# Substitutions in a nanobody modelled against a phage tail assembly chaperone

The target is a phage tail assembly chaperone (protein E, or 41 or 14) from Pseudomonadota, possibly a single domain of it. The site combines an acidic, partly hydrophobic helical face with a neighbouring strand and loops.

Target sequence: MADEAETTSNPKIRTVPLDTPIIRGETKIESIQLRKPGGGELRGISLVQLGQLQADALHTLIPRISIPPLTKPEAMALEADDLLACGIEIGDFLLQNRRRTAAPEQ

Starting nanobody: QVQLQESGGGLVQAGDSLRLSCAASGRTDGIRAMGWFRQAPGKEREFVAASSLITMYGDSVKGRFTISRNNAKNTVYLQMNSLKPEDTAVYYCVASDSASAPLRQREEDFDYWGQGTQVTVSS

Folding the sequences together gives this model.
């Protein structure tokens, strides 16, 4: 598939290009989208561990919010750089309000 | 559609400091990361710095350059200290809809590009 990202105008969806595509038979998934998680999608996940980008928390959450939906084994097979990129997008969803403060310009 | 406008470039002497600014306008609600690339004459574009949830610097500028943002104004700044002739380049403001873009430091991960501002460092 081309490098064309899904529309990026939706602030509740982030596109993560995968440096190591996910292989499903003859199909390659070369990028995924992540939705902003709802509270129900966080069930069973330690928010502390998620905020710390712990792999277990990410492996549990990503299948619930990815487009296309990844399986748990596929999420666990993400290479470290791709997993970290996912974690940064997830962390950005969780911490958006802090970045909007106007107080410091530095 | 997002427009990026750089300012603050110019001619300085080695050892001087300079501060670049870049303001984003248009549909800015989706911007998650802002930063800077540069291109010296005859060279490829080089990642300088970018900031989102994380902040990343290119190896050649670590310790000398500091990136900062005012998210309410959709503005990013680059404080450049201890400038060297090797820092002479056109500096491009960049922005991305992806918070992870600074991690990978790749041109293709930044969706929006300014026109660039010239910084010249004389010895």
């Amino acid at each position: 598939m081309a490098d064309e990202a899904e529309t990026t105008s939706n602030p509740k969806i982030r596109t993560v290009p995968l440096d190591t595509p996910i292989i499903r038979g003859e199909t390659k998934i070369e990028s995924i989208q992540l939705r902003k998680p709802g509270g129900g999608e966080l069930r069973g996940i330690s928010l502390v561990q998620l905020g710390q980008l712990q792999a277990d928390a990410l492996h549990t959450l990503i299948p619930r919010i990815s487009i296309p939906p990844l399986t748990k084994p596929e999420a666990m097979a993400l290479e470290a750089d791709d997993l970290l990129a996912c974690g940064i997008e997830i962390g950005d969803f969780l911490l958006q309000n802090r970045r909007r403060t106007a107080a410091p310009e530095q | 559609q997002v427009q990026l406008q750089e300012s603050g470039g110019g001619l300085v002497q080695a050892g001087d400091s300079l501060r670049l600014s870049c303001a984003a306008s248009g549909r800015t609600d989706g911007i998650r990361a802002m930063g800077w690339f540069r291109q010296a004459p005859g060279k490829e574009r080089e990642f300088v710095a970018a900031s989102s949830l994380i902040t990343m610097y290119g190896d050649s500028v670590k310790g000398r350059f500091t990136i900062s943002r005012n998210n309410a104004k959709n503005t990013v700044y680059l404080q450049m200290n201890s400038l060297k002739p090797e820092d002479t380049a056109v500096y491009y403001c960049v922005a991305s809809d992806s918070a992870s873009a600074p991690l990978r430091q790749r041109e293709e991960d930044f969706d929006y590009w300014g026109q660039g501002t010239q910084v010249t460092v004389s010895s």

All structures are computed, and every binding outcome is a prediction drawn from them, not a measurement. Numbering runs sequentially along each chain, without an antibody scheme. Substitutions are always in the binder, and each variant is built on and compared with the running best.

## 1. Positions 98 and 100

Serine 98 to arginine is paired with serine 100 to alanine, both in CDR3. Ser98 hydrogen-bonds to the backbone of target Thr15; Ser100 packs on target Ala85, Ile88 and Glu89, hydrogen-bonding to Glu89 through both backbone and side chain.

For predicted binding, the pair is beneficial, and it becomes the running best. Arg98 lies against target Thr15 and Pro17, while Ala100 keeps the packing and backbone bond. Added nonpolar contact may outweigh the lost hydroxyl bonds.

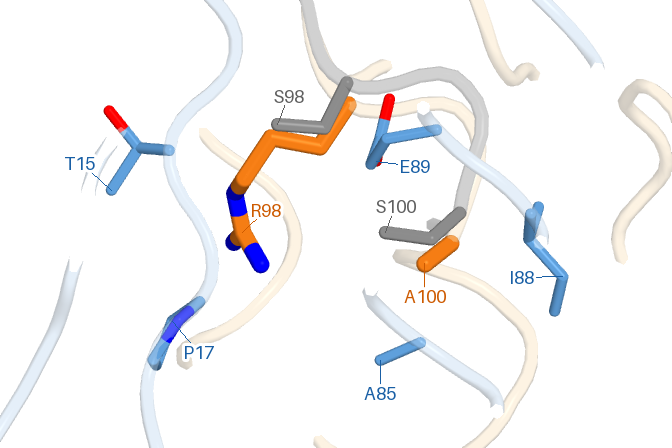
Serine 98 to arginine and serine 100 to alanine (old side chains gray, new orange), with target Thr15, Pro17 and Glu89 (blue). Only one of the repeated predictions is pictured each time, with dashes for its possible hydrogen bonds; the text follows the consensus of the predictions, so the two can differ.

## 2. Positions 53 and 106

Leucine 53 to isoleucine, in CDR2, accompanies arginine 106 to alanine, in CDR3. Leu53 rests on target Ile88, Gly91 and Leu95; Arg106 forms a salt bridge with target Asp19.

Predicted affinity is essentially unchanged, and the running best stands. Ile53 meets target Ile88 and Asp92, Ala106 has no lasting contact, and binder Arg104 loses its bridge to target Asp82. These bridges seem dispensable here, unless isoleucine compensates.

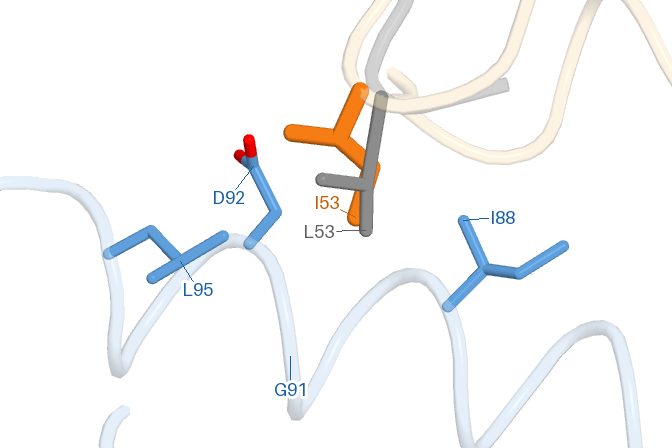
Leucine 53 to isoleucine, with target Ile88, Gly91, Asp92 and Leu95.

## 3. Positions 98 and 100

Arginine 98 to threonine joins alanine 100 to histidine. Arg98 contacts target Thr15 and Pro17; Ala100 sits on target Ala85, Ile88 and Glu89.

The modelled complex seems more tightly bound, and both substitutions are carried forward. His100 additionally reaches target Val16 and restores a side-chain hydrogen bond to Glu89. Thr98 only grazes the target, and binder Arg104 leaves target Asp19. Histidine plausibly helps by bridging helix and strand, although its effect is not isolated.

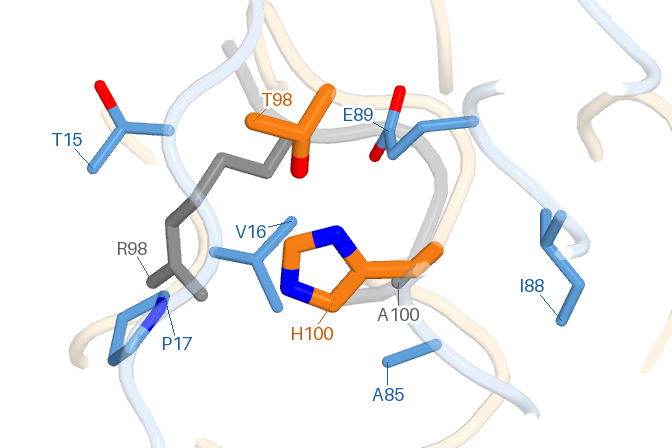
Arginine 98 to threonine and alanine 100 to histidine, with target Thr15, Val16 and Glu89.

## 4. Positions 53 and 99

Leucine 53 to glycine comes with alanine 99 to tryptophan. Leu53 now touches target Gly91 and Leu95; Ala99, in CDR3, packs on target Asp92 and bonds through its backbone to Glu89.

The variant is predicted to be a far inferior binder, with no reliable docking. Glycine removes a hydrophobic contact, and tryptophan may be too large to lie against the helix.

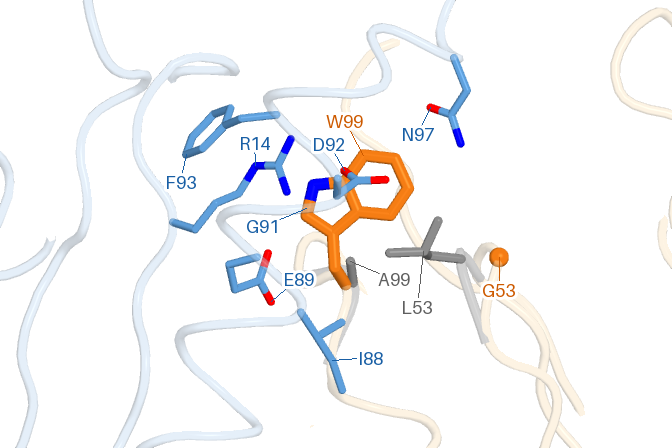
Leucine 53 to glycine and alanine 99 to tryptophan, overlaid on the earlier pose, with target Glu89, Gly91 and Asp92.

## 5. Positions 54 and 103

Isoleucine 54 to glycine is combined with leucine 103 to glutamine. Ile54, in CDR2, brushes target Ile88; Leu103, in CDR3, covers target Leu84, Ala85 and Ile88.

Computed binding is much weaker than that of the running best, and the binder's placement is uncertain. A polar amide probably suits this hydrophobic patch poorly, though glycine may also disturb CDR2.

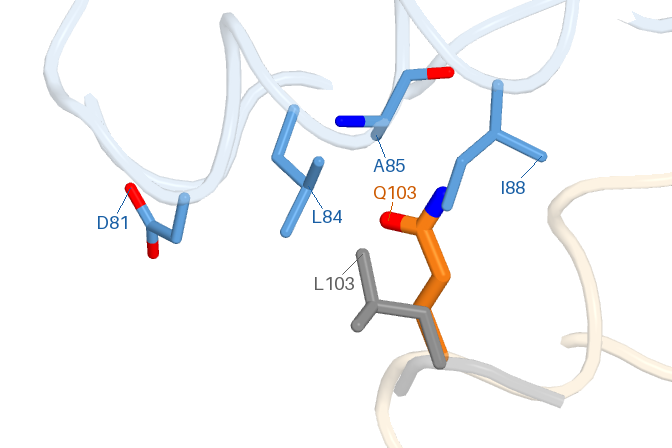
Leucine 103 to glutamine, overlaid on the earlier pose, with target Leu84, Ala85 and Ile88.

## 6. Positions 31 and 106

Isoleucine 31 to tyrosine, in CDR1, accompanies arginine 106 to tyrosine. Ile31 has no persistent target contact; Arg106 pairs with target Asp19.

Predicted affinity declines sharply, and no dependable complex emerges. Losing the salt bridge is an incomplete explanation, since variant 2 tolerates that; either aromatic ring might distort its loop.

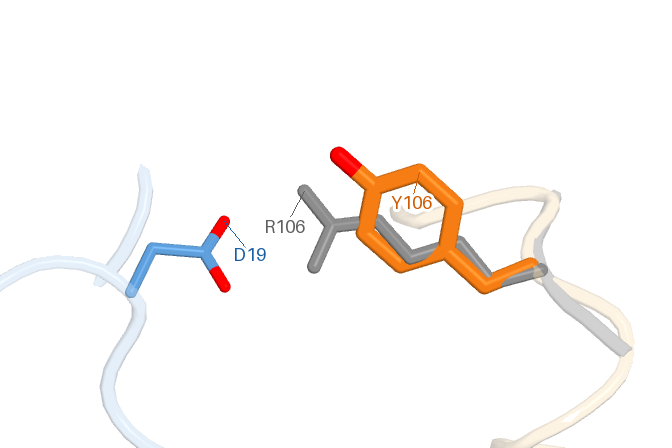
Arginine 106 to tyrosine, overlaid on the earlier pose, with target Asp19.

## 7. Positions 29 and 32

Aspartate 29 to leucine and arginine 32 to glycine both alter CDR1. Asp29 makes no steady contact; Arg32 bridges to target Asp92 and lies against the like-charged target Arg14.

For predicted binding, the pair is strongly detrimental, leaving the pose unresolved. Removal of the Asp92 bridge is a likely cause, perhaps compounded by a more flexible loop.

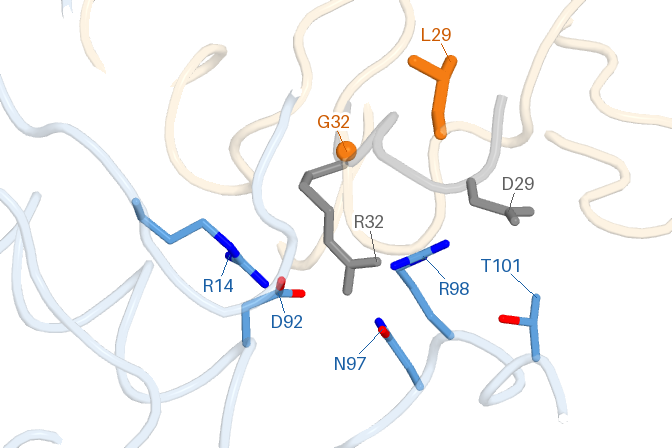
Aspartate 29 to leucine and arginine 32 to glycine, overlaid on the earlier pose, with target Arg14 and Asp92.

## 8. Positions 100 and 106

Histidine 100 to phenylalanine is paired with arginine 106 to lysine. His100 spans target Val16 and the helix, hydrogen-bonding to Glu89; Arg106 engages target Asp19.

Predicted affinity is greatly reduced. Phe100 retains the packing and adds target Pro17, but cannot make the side-chain hydrogen bond. Lys106 keeps the Asp19 bridge, which binder Arg104 rejoins. A bulky nonpolar ring beside the Glu89 carboxylate may be costly, though lysine could contribute.

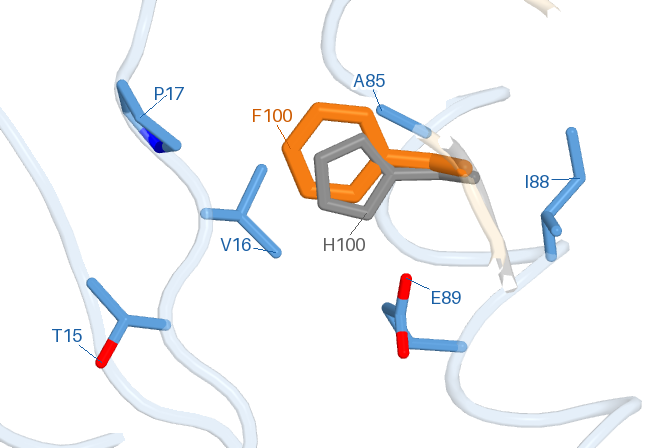
Histidine 100 to phenylalanine, with target Val16, Pro17 and Glu89.

## 9. Positions 99 and 103

Alanine 99 to tyrosine joins leucine 103 to tryptophan. Ala99 sits against target Glu89 and Asp92, and Leu103 against target Leu84, Ala85 and Ile88.

The modelled complex seems far more loosely bound and has no trustworthy orientation. Two large rings probably crowd the CDR3 face that meets the helix.

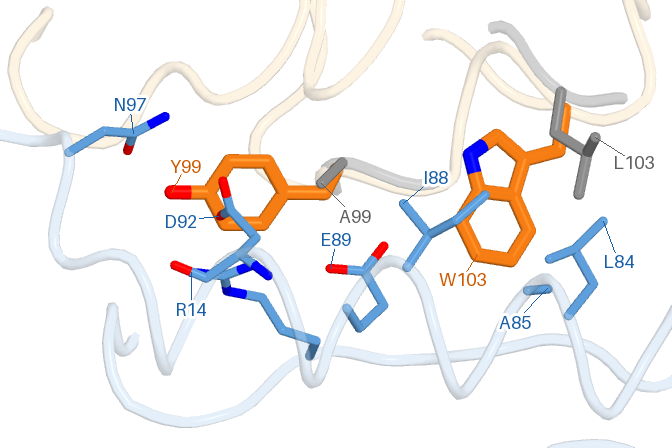
Alanine 99 to tyrosine and leucine 103 to tryptophan, overlaid on the earlier pose, with target Leu84, Ile88 and Asp92.

## 10. Positions 32 and 53

Arginine 32 to aspartate comes with leucine 53 to histidine. Arg32 pairs with target Asp92; Leu53 contacts target Gly91 and Leu95.

The variant is expected to be a much poorer binder, and cannot be placed with confidence. Aspartate would repel target Asp92, while histidine brings polarity to a nonpolar contact.

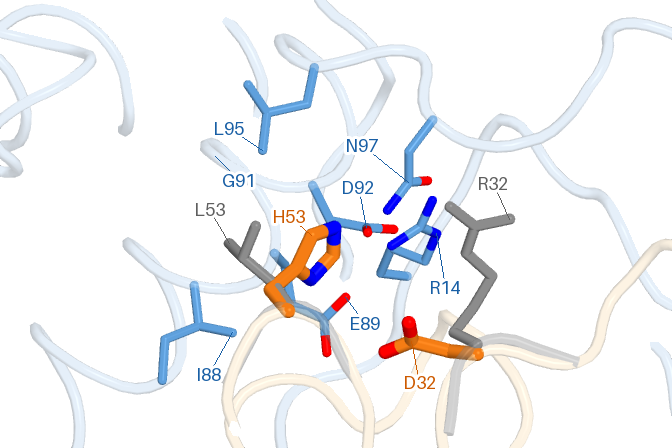
Arginine 32 to aspartate and leucine 53 to histidine, overlaid on the earlier pose, with target Arg14, Asp92 and Leu95.

## 11. Positions 99 and 106

Alanine 99 to glycine accompanies arginine 106 to lysine. Ala99 touches target Asp92 and bonds to Glu89; Arg106 bridges to target Asp19.

Computed binding falls far below that of the running best. Both polar contacts survive, but the packing on Asp92 disappears. Binder Arg32 loses target Asp92, and binder Arg104 trades target Pro17 and Asp82 for Asp19. The alanine methyl may steady the loop, although lysine, shared with variant 8, remains a possible cause.

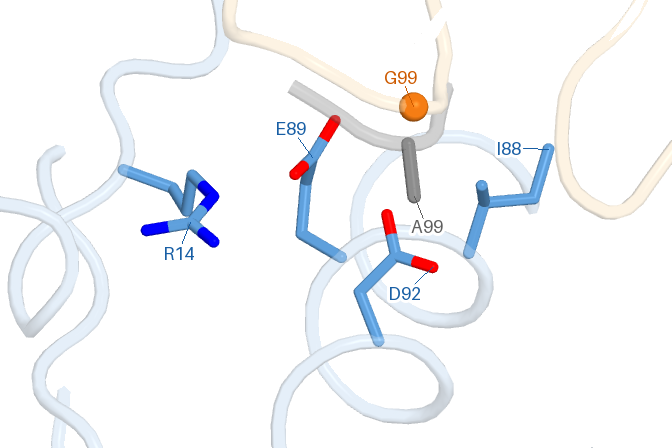
Alanine 99 to glycine, with target Arg14, Ile88, Glu89 and Asp92.

## 12. Positions 54 and 103

Isoleucine 54 to valine is combined with leucine 103 to glycine. Ile54 skims target Ile88; Leu103 packs on target Leu84, Ala85 and Ile88.

Predicted affinity drops steeply, without a credible binding mode. Valine is a conservative replacement, so uncovering the hydrophobic patch is the likelier cause.

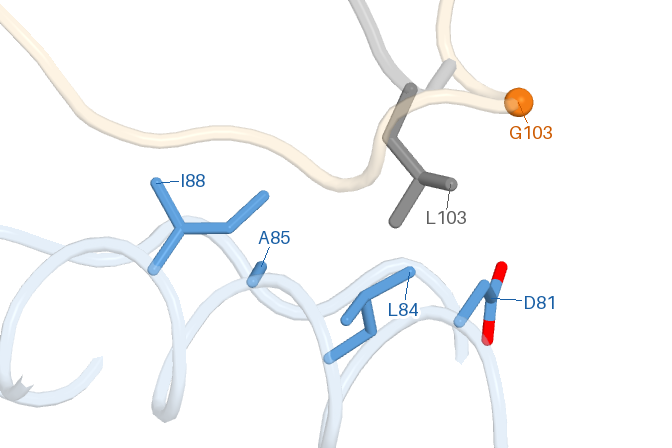
Leucine 103 to glycine, with target Leu84, Ala85 and Ile88.

## 13. Positions 98 and 103

Threonine 98 to asparagine joins leucine 103 to tryptophan. Thr98 lightly touches target Thr15 and Glu89; Leu103 occupies the patch around target Leu84.

For predicted binding, the pair is detrimental. Asn98 stays peripheral, while Trp103 covers the patch and adds packing and a hydrogen bond to the backbone of target Asp81. The pose shifts: binder Arg19 pairs with target Glu105 and binder Leu53 meets target Ile88, but binder Arg32 loses target Asp92. The indole apparently fits only by displacing the binder.

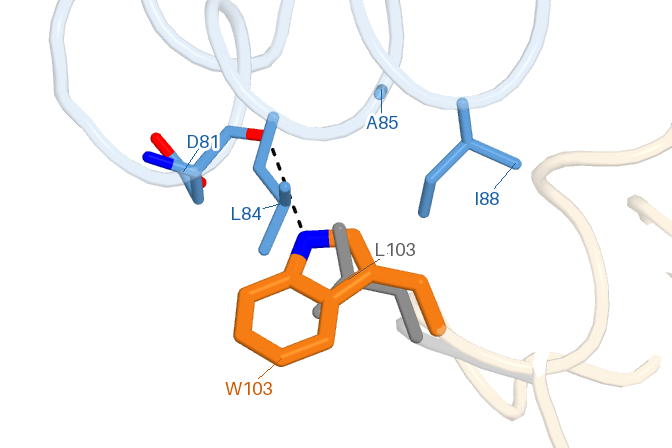
Leucine 103 to tryptophan, with target Asp81, Leu84, Ala85 and Ile88.

## 14. Positions 31 and 97

Isoleucine 31 to leucine is paired with aspartate 97 to leucine. Ile31 lacks a stable contact; Asp97, in CDR3, scarcely reaches target Arg14.

Predicted affinity is about the same, and neither substitution is retained. Leu31 remains unengaged and Leu97 packs on target Thr8, a peripheral contact that seems to add little.

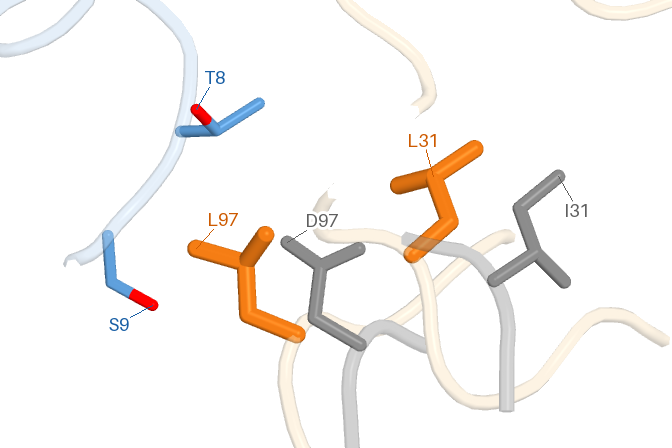
Isoleucine 31 to leucine and aspartate 97 to leucine, with target Thr8 and Ser9.

## 15. Positions 29 and 103

Aspartate 29 to tyrosine accompanies leucine 103 to aspartate. Asp29 has no regular partner; Leu103 lies on target Leu84, Ala85 and Ile88.

The complex is predicted to be much looser, with no well-defined pose. A carboxylate on this hydrophobic patch, near target Asp81, is probably unfavorable.

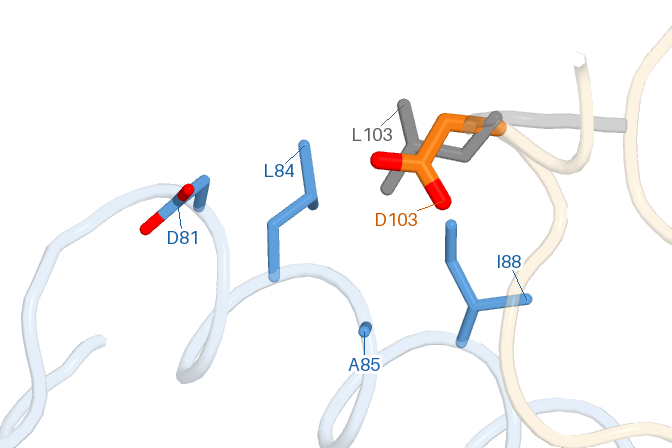
Leucine 103 to aspartate, overlaid on the earlier pose, with target Asp81, Leu84, Ala85 and Ile88.

## 16. Positions 97 and 109

Aspartate 97 to leucine comes with aspartate 109 to glycine, both in CDR3. Asp97 grazes target Arg14, and Asp109 target Pro17.

The variant is predicted to be a superior binder and becomes the running best. Leu97 packs on target Ser9, Gly109 makes no lasting contact, and binder Leu53 regains target Ile88. Shedding two negative charges may suit this acidic site. Because variant 14, also carrying Leu97, is neutral, the gain may depend on Gly109.

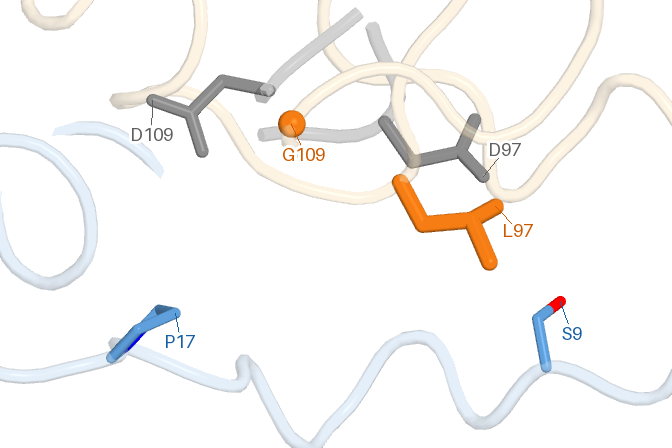
Aspartate 97 to leucine and aspartate 109 to glycine, with target Ser9 and Pro17.

## 17. Positions 99 and 100

Alanine 99 to glycine joins histidine 100 to phenylalanine. Both original residues hydrogen-bond to target Glu89; Ala99 also touches target Asp92, and His100 target Val16, Ala85 and Ile88.

Computed binding is far weaker than that of the running best, and the docking is unreliable. Losing both the methyl and the polar ring probably undermines the grip on the helix, consistent with variants 8 and 11.

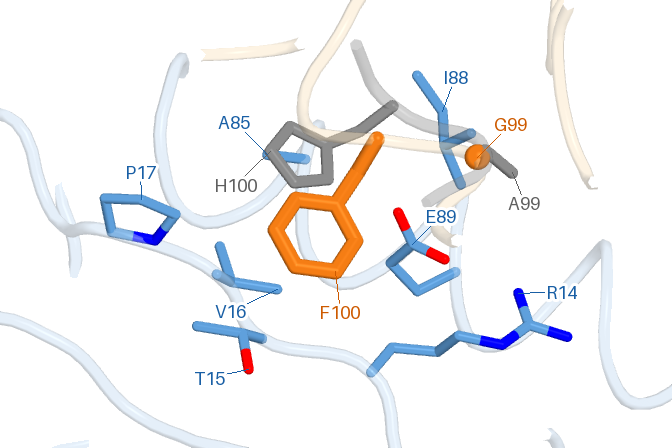
Alanine 99 to glycine and histidine 100 to phenylalanine, overlaid on the earlier pose, with target Val16, Glu89 and Asp92.

## What the predictions favor

The best design is variant 16, carrying Leu97, Thr98, His100 and Gly109. Its interface is confidently modelled, and its predicted binding is far stronger than that of the starting nanobody.

Final sequence: QVQLQESGGGLVQAGDSLRLSCAASGRTDGIRAMGWFRQAPGKEREFVAASSLITMYGDSVKGRFTISRNNAKNTVYLQMNSLKPEDTAVYYCVASLTAHAPLRQREEGFDYWGQGTQVTVSS

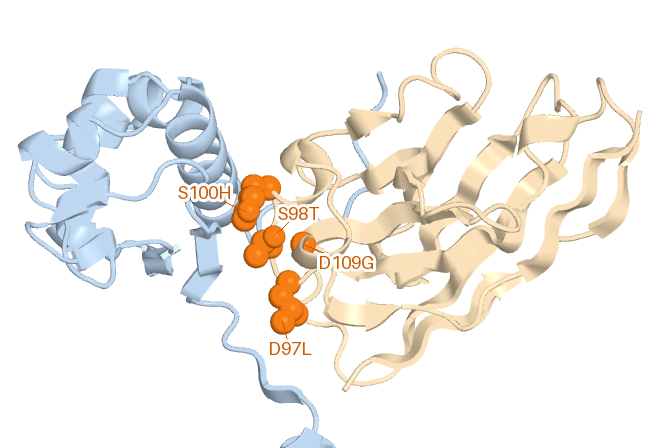
The final complex, with the target pale blue, the binder pale orange and side chains differing from the start as orange spheres.

Since all substitutions come in pairs, individual preferences are inferred. The predictions favor a compact CDR3 face on the target helix: small Ala99 against Asp92, His100 combining packing with hydrogen bonds to Glu89, and aliphatic Leu103 on Leu84, Ala85 and Ile88. An aliphatic residue at binder position 53 extends the hydrophobic contact.

Around this core, they favor binder Arg32 opposite target Asp92 and fewer acidic residues at the CDR3 margins. Binder Arg104, never substituted, and Arg106 pair with target Asp82 and Asp19, though one variant loses both bridges without evident cost.

The predictions disfavor variants with glycine or aspartate at binder position 32, glycine or histidine at 53, glycine or large aromatics at 99, phenylalanine at 100, lysine or tyrosine at 106, and polar, charged, absent or oversized side chains at 103.